The target was a KOW domain-containing protein from the ciliate group Intramacronucleata, possibly a single domain of a longer chain.

Target sequence: MGKIMKPGRVVILLAGRHAGKKAIIVRQHDDGKKDKKFAHALVAGIERNPLKVTGRMSQKKIARRSKVKPFVKLVNYNHLMPTRYLVATEIDLKTSVSEDKLANKESRKQMKREVRKLFEEKYNNPAPKSDKTNHVGFFFKKLRF

Starting minibinder, 63 residues: EEEEEEKEKKKKKKIKKLKKAWRKLIKSSSKEEREKIYEEMAELGEGELAEIVKDPIKLFKSQ

A model of the two together, with the target as the first chain:
């Protein structure tokens, strides 16, 4: 599991309130931790994807529709399905997301604001197109199934 | 409106089945057991989900 569940891996949640949503692994715990004895990962994902925008929309409407609602949580590996997509270099969450920030409401709220800013920055200012493709685009795309 | 609700029910049902198959794969201990689970996962895939379920199968085989 170590090569599969690694930082930057895009995963799909299979249970809970966020079932069907995409997230990025920030840190994995293949053997668990002192207070969580099962394999789990810290993930940051998208609860509400940005809406489509057109050239006819006002700048104010485009800004409103381009917002991202994030989430951050610890999730059991049983509830995380990995994808081929890796965004470790494109979306670096290591400085903004940590487990200790989940300990209280204010630090969690501030962490989510930082994650939102980072996601929106990457969504609105995509890296130049590369031959490795659109891993970041996959992360922001709403799944239809 | 009923069509939207029916789509959400189908989506949740697909995710629940996929969760069960994925849980089996993580706990599996033999190649024979895994091959059965790969077939189960492939049968769950329809439309966009069909492409996505190929990813965990490939990743698991390559480790």

The site combined hydrophobic target residues, including M1, I4, L14, M81 and P82, with basic R84 and the C-terminal stretch from K141 to F145. The binder met it with its first and third helices. All structures and binding effects described here came from computational prediction, with no laboratory testing.

## Variant 1

I52→T was predicted to be severely damaging. In the binder's third helix, I52 had rested against target I12 and L143; with threonine, the complex could not be placed reliably. A smaller, polar side chain probably suited this oily patch poorly.

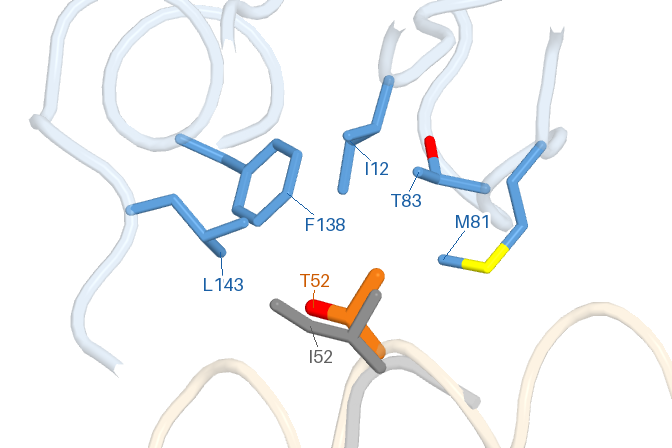
I52→T near target I12, F138 and L143, with the old side chain gray, the new one orange and target residues blue. Each close-up shows one of several predicted models, with close polar atoms joined by dashes; only those that persist from model to model count as bonds in the text.

## Variant 2

P56→N scored below the starting design. The proline ring had lain against target M81 and P82, a nonpolar surface with little to offer an amide. The variant's binding mode was uncertain, so lost packing was only a likely explanation.

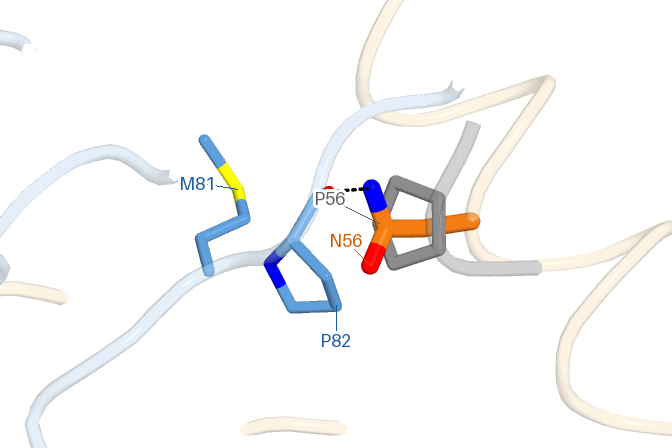
P56→N beside target M81 and P82.

## Variant 3

Computed binding went down with E48→R. The glutamate had formed a salt bridge with target K141, touched L143 and hydrogen-bonded to the R144 backbone. No dependable arrangement emerged for arginine, whose positive charge was plausibly repelled by this basic stretch.

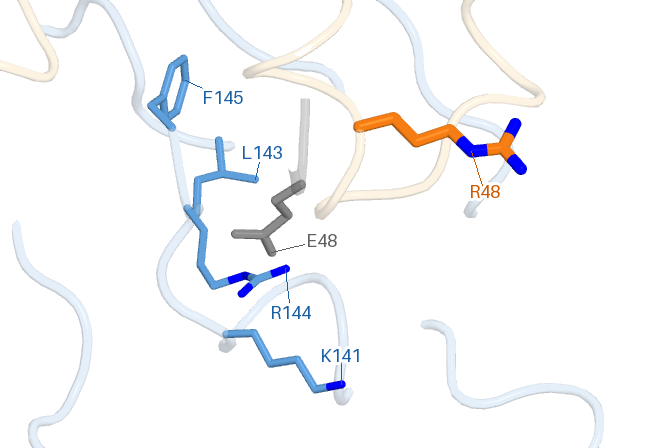
E48→R with target K141, L143, R144 and F145.

## Variant 4

K19→A was predicted to be tolerated, with no clear gain, and was set aside. This first-helix lysine had touched target L14 and H79. Alanine kept only L14, suggesting that the long side chain contributed little.

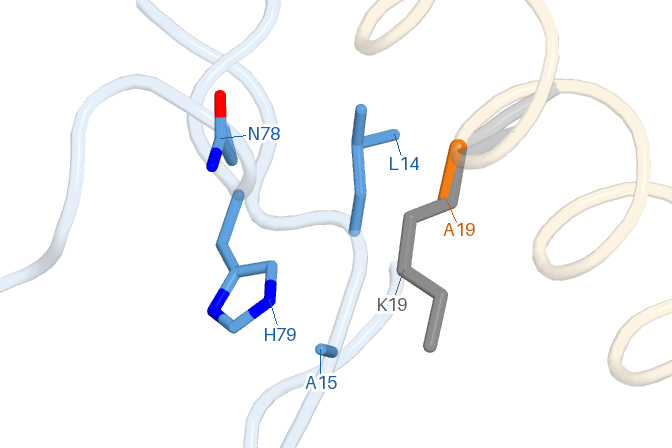
K19→A near target L14 and H79.

## Variant 5

L18→Y was predicted to diminish binding sharply. Leucine had nestled against target L14 and M81, whereas the tyrosine variant found no trustworthy placement. Its larger, hydroxyl-tipped ring may not have fitted there.

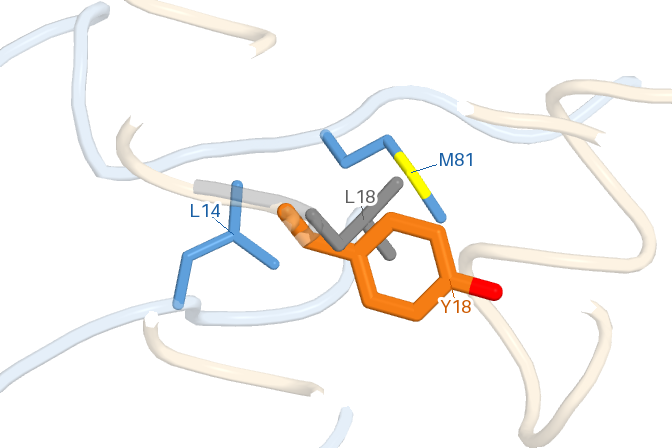
L18→Y, laid onto the earlier design's pose, with target L14 and M81.

## Variant 6

I15→L was predicted to be advantageous and gave the new working design. Leucine retained isoleucine's contacts with target A19 and F145 but lost target L14, and binder K14 lost its hydrogen bond to the F145 backbone. These losses did not explain the gain; leucine's greater preference for helices may have contributed.

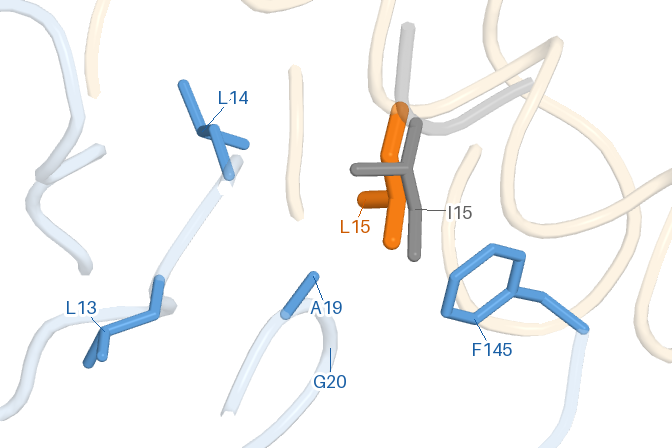
I15→L among target L14, A19 and F145.

## Variant 7

With I26→L, computed binding went up, and the replacement was kept. Isoleucine had touched target M1 and Y77. Leucine held both and also reached N78, so branching farther from the backbone seemed to fit this edge better.

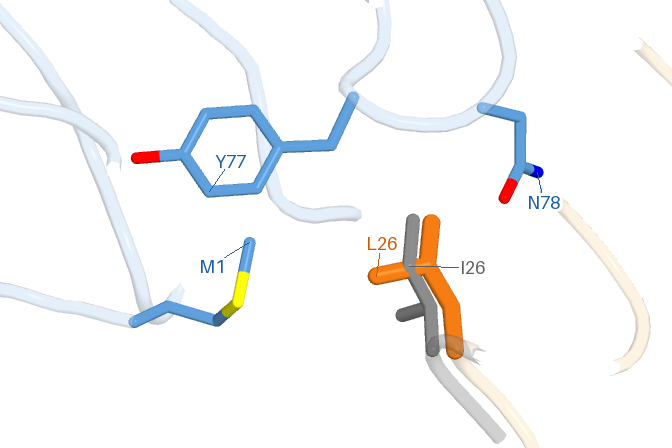
I26→L with target M1, Y77 and N78.

## Variant 8

K12→R scored level with the working design and was not adopted. Neither side chain made a persistent target contact from this first-helix position, and the positive charge was unchanged.

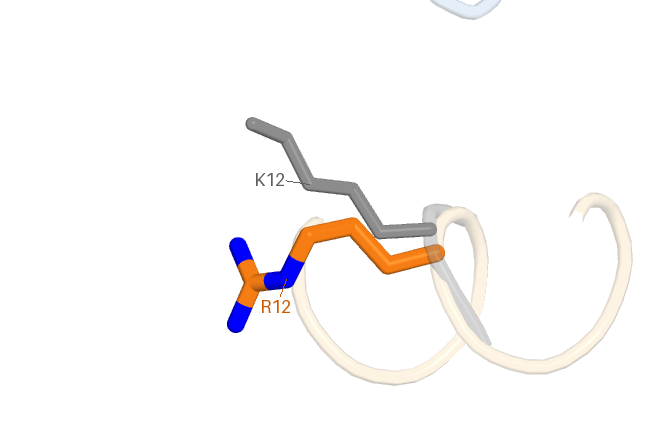
K12→R, with no target residue close enough to draw.

## Variant 9

K11→I was predicted to diminish binding. Both side chains lay against target F145, but binder E48 lost its backbone-to-backbone hydrogen bond with target R144 while gaining contact with L143. A long, flexible cation may have suited the terminal aromatic residue better than a short, branched hydrocarbon.

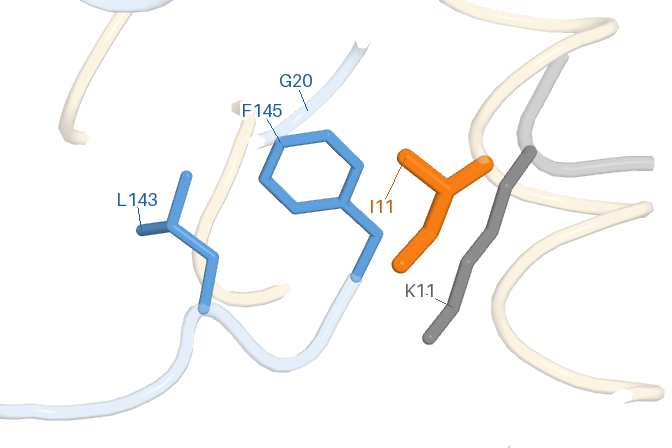
K11→I near target L143 and F145.

## Variant 10

D55→N scored far below the working design. The third-helix aspartate had packed against target T83 and R84, forming a salt bridge and a backbone hydrogen bond with the latter. Asparagine, similar in size but neutral, only grazed R84, which pointed to the charge as essential.

Contacts also changed elsewhere: binder L26, E48 and P56 lost interactions, and gains at binder K14, L15 and W22 evidently did not compensate.

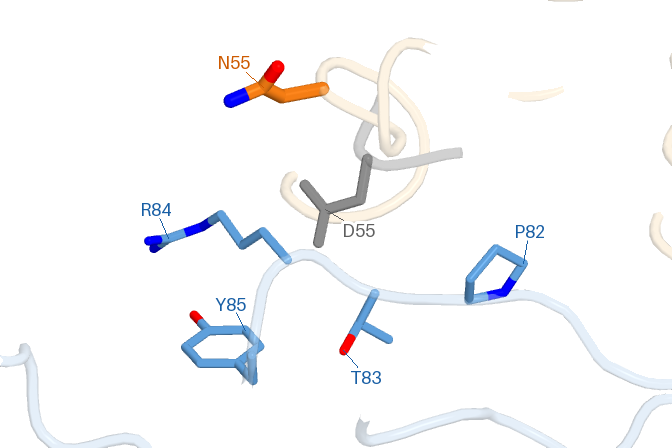
D55→N beside target T83 and R84.

## Variant 11

K12→R/K19→A was predicted to boost binding, and both replacements entered the working design. Binder R12 still had no lasting target contact, and binder A19 again gave up target H79 while keeping L14. Binder L15 regained contact with target L14, perhaps reflecting a better-seated helix. Each replacement had been neutral alone, although K19→A was tested on an earlier background, so neither could take the credit.

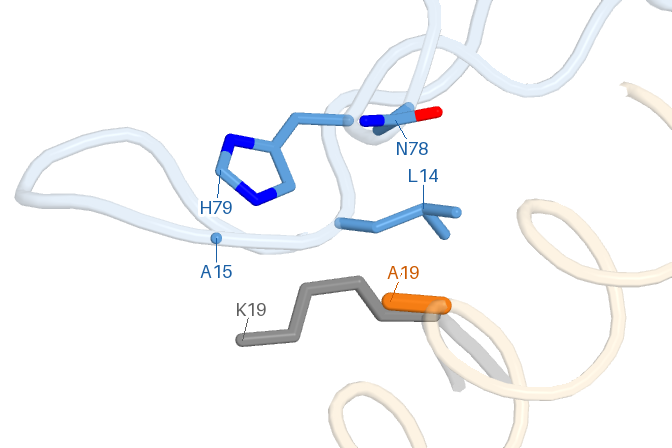
K19→A, one of the two replacements, near target L14 and H79.

## Variant 12

Computed binding went down steeply with the reversal L15→I. Either side chain touched target L14, A19 and F145. Binder E48, however, lost its salt bridge to target K141 and its backbone pairing and packing with R144, gaining contact with L143 instead. Isoleucine's branching next to the backbone may have disturbed how the target's tail sat.

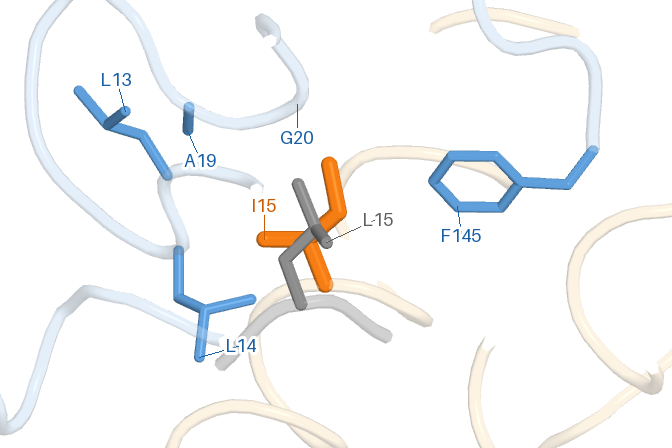
L15→I among target L14, A19 and F145.

## Variant 13

E46→P was predicted to be strongly damaging. This binder loop residue had only brushed target F145, and proline only brushed Y85, but the whole binder shifted. Binder W22 and L26 left target M1, while binder Y38 met target I4 and M5. Proline's restricted backbone probably altered the approach to the third helix.

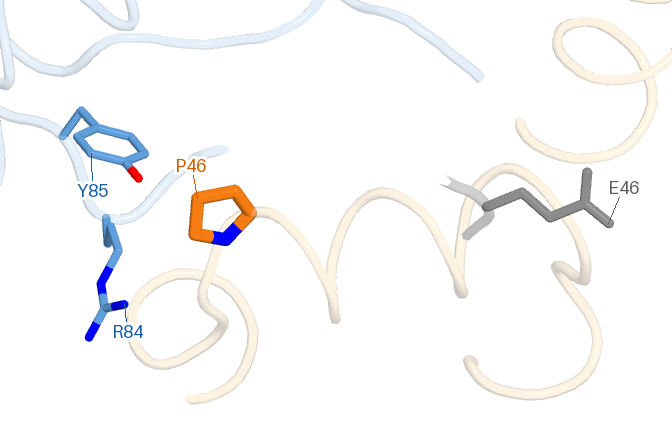
E46→P near target R84 and Y85, with the old binder laid onto the new pose.

## Variant 14

K11→R/K14→I scored above the working design and replaced it. Both first-helix positions touched target F145 before and after. Arginine can lie flat against an aromatic ring and isoleucine supplies nonpolar surface, but the contacts did not reveal which replacement helped.

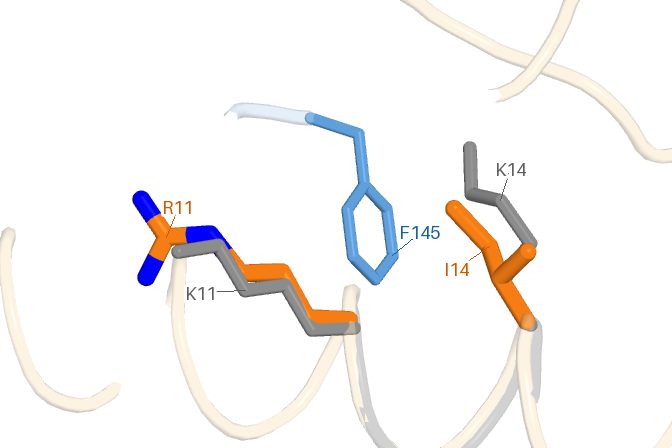
K11→R/K14→I around target F145.

## Variant 15

R11→I was predicted to be damaging. Contact with target F145 persisted, but binder E48 moved its packing from target R144 to L143, and binder V53 lost target M81. Isoleucine had now fallen short of both lysine and arginine, supporting a preference for a long, basic side chain.

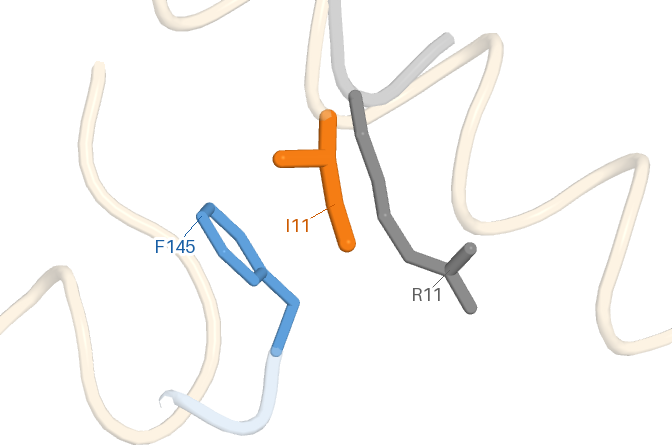
R11→I beside target F145.

## Variant 16

K13→R left computed binding essentially unchanged and was not retained. Neither residue engaged the target consistently, so this first-helix position seemed indifferent to which cation it carried.

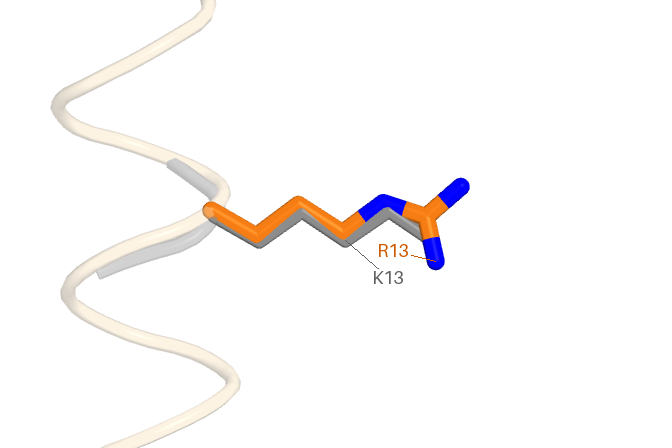
K13→R, with no target residue within drawing range.

## Variant 17

I52→L was predicted to be tolerated, and the working design kept isoleucine. By now I52 rested on target F138. Leucine held that contact and added L143, while binder V53 lost target M81. Set beside the threonine result, this suggested that nonpolar bulk mattered more than exact branching.

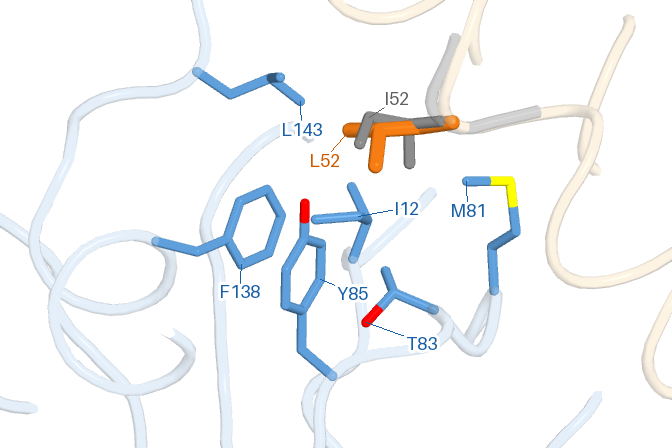
I52→L near target M81, F138 and L143.

## Variant 18

E1→G was predicted to be advantageous and was carried forward. The binder's N-terminal residue had no stable target contact in either form, so the interface offered no explanation.

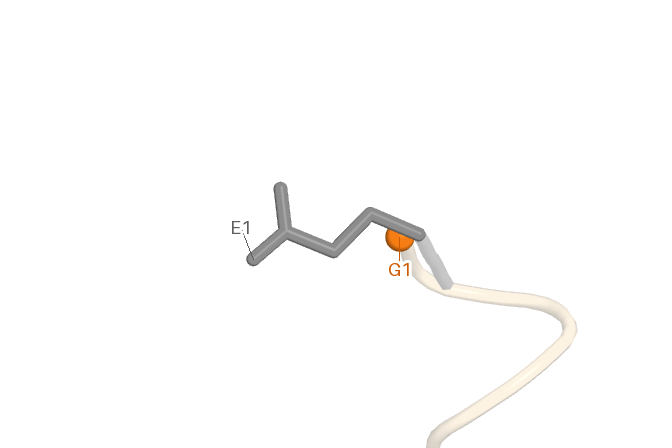
E1→G, with no target residue near enough to show.

## Variant 19

F60→N scored below the working design. The third-helix phenylalanine had covered target M1 and I4, whereas asparagine kept no regular contact. Binder L59 also lost target R9, although binder L15 gained G20. Removing the ring probably uncovered a useful hydrophobic patch.

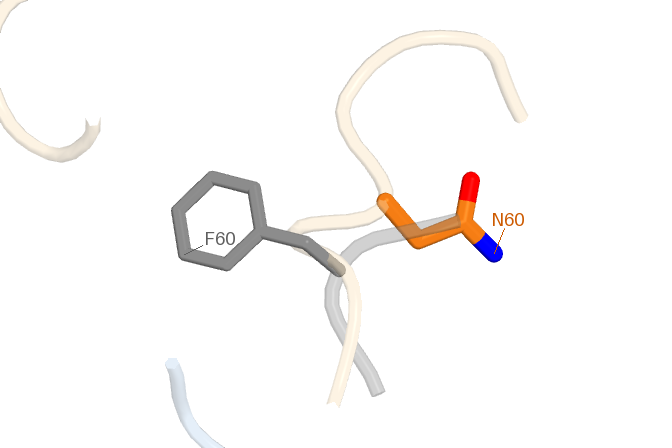
F60→N, with the old binder laid onto the new pose and no target residue close enough to draw.

## The final design

Variant 18 was the best overall, with a confidently modelled interface and predicted binding far above the start. It carried E1→G/K11→R/K12→R/K14→I/I15→L/K19→A/I26→L.

Final sequence: GEEEEEKEKKRRKILKKLAKAWRKLLKSSSKEEREKIYEEMAELGEGELAEIVKDPIKLFKSQ

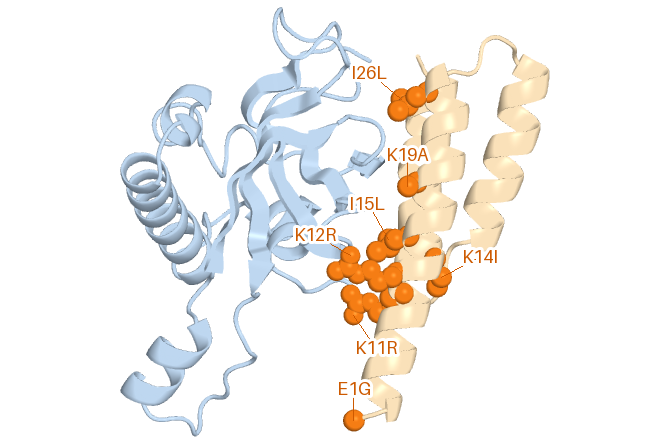
The final complex, with the target pale blue, the binder pale orange and side chains differing from the start as orange spheres.

## What this target wanted

On the binder's first helix, the predictions favored leucine at 15, 18 and 26, against the target surfaces around F145, M81 and Y77 respectively. Binder W22, never replaced, lay among target M1, L14 and P82 and hydrogen-bonded to the Y77 and L80 backbones. Target F145 was best served by a long, basic residue at binder position 11, with R11 and I14 favored as a pair. Binder R12 and A19 were likewise favored together, and in the final model R12 hydrogen-bonded to the target G16 backbone.

On the third helix, the predictions favored acids at binder positions 48 and 55, facing target K141 and R84. They also favored isoleucine or leucine at 52, proline at 56 against target M81 and P82, and phenylalanine at 60 over target M1 and I4.

The binder changes predicted to weaken binding, and so best avoided, were reversing the charge at 48, neutralizing it at 55, polar side chains at 52, 56 or 60, tyrosine at 18, isoleucine at 11, 15 or 26, and proline at loop position 46.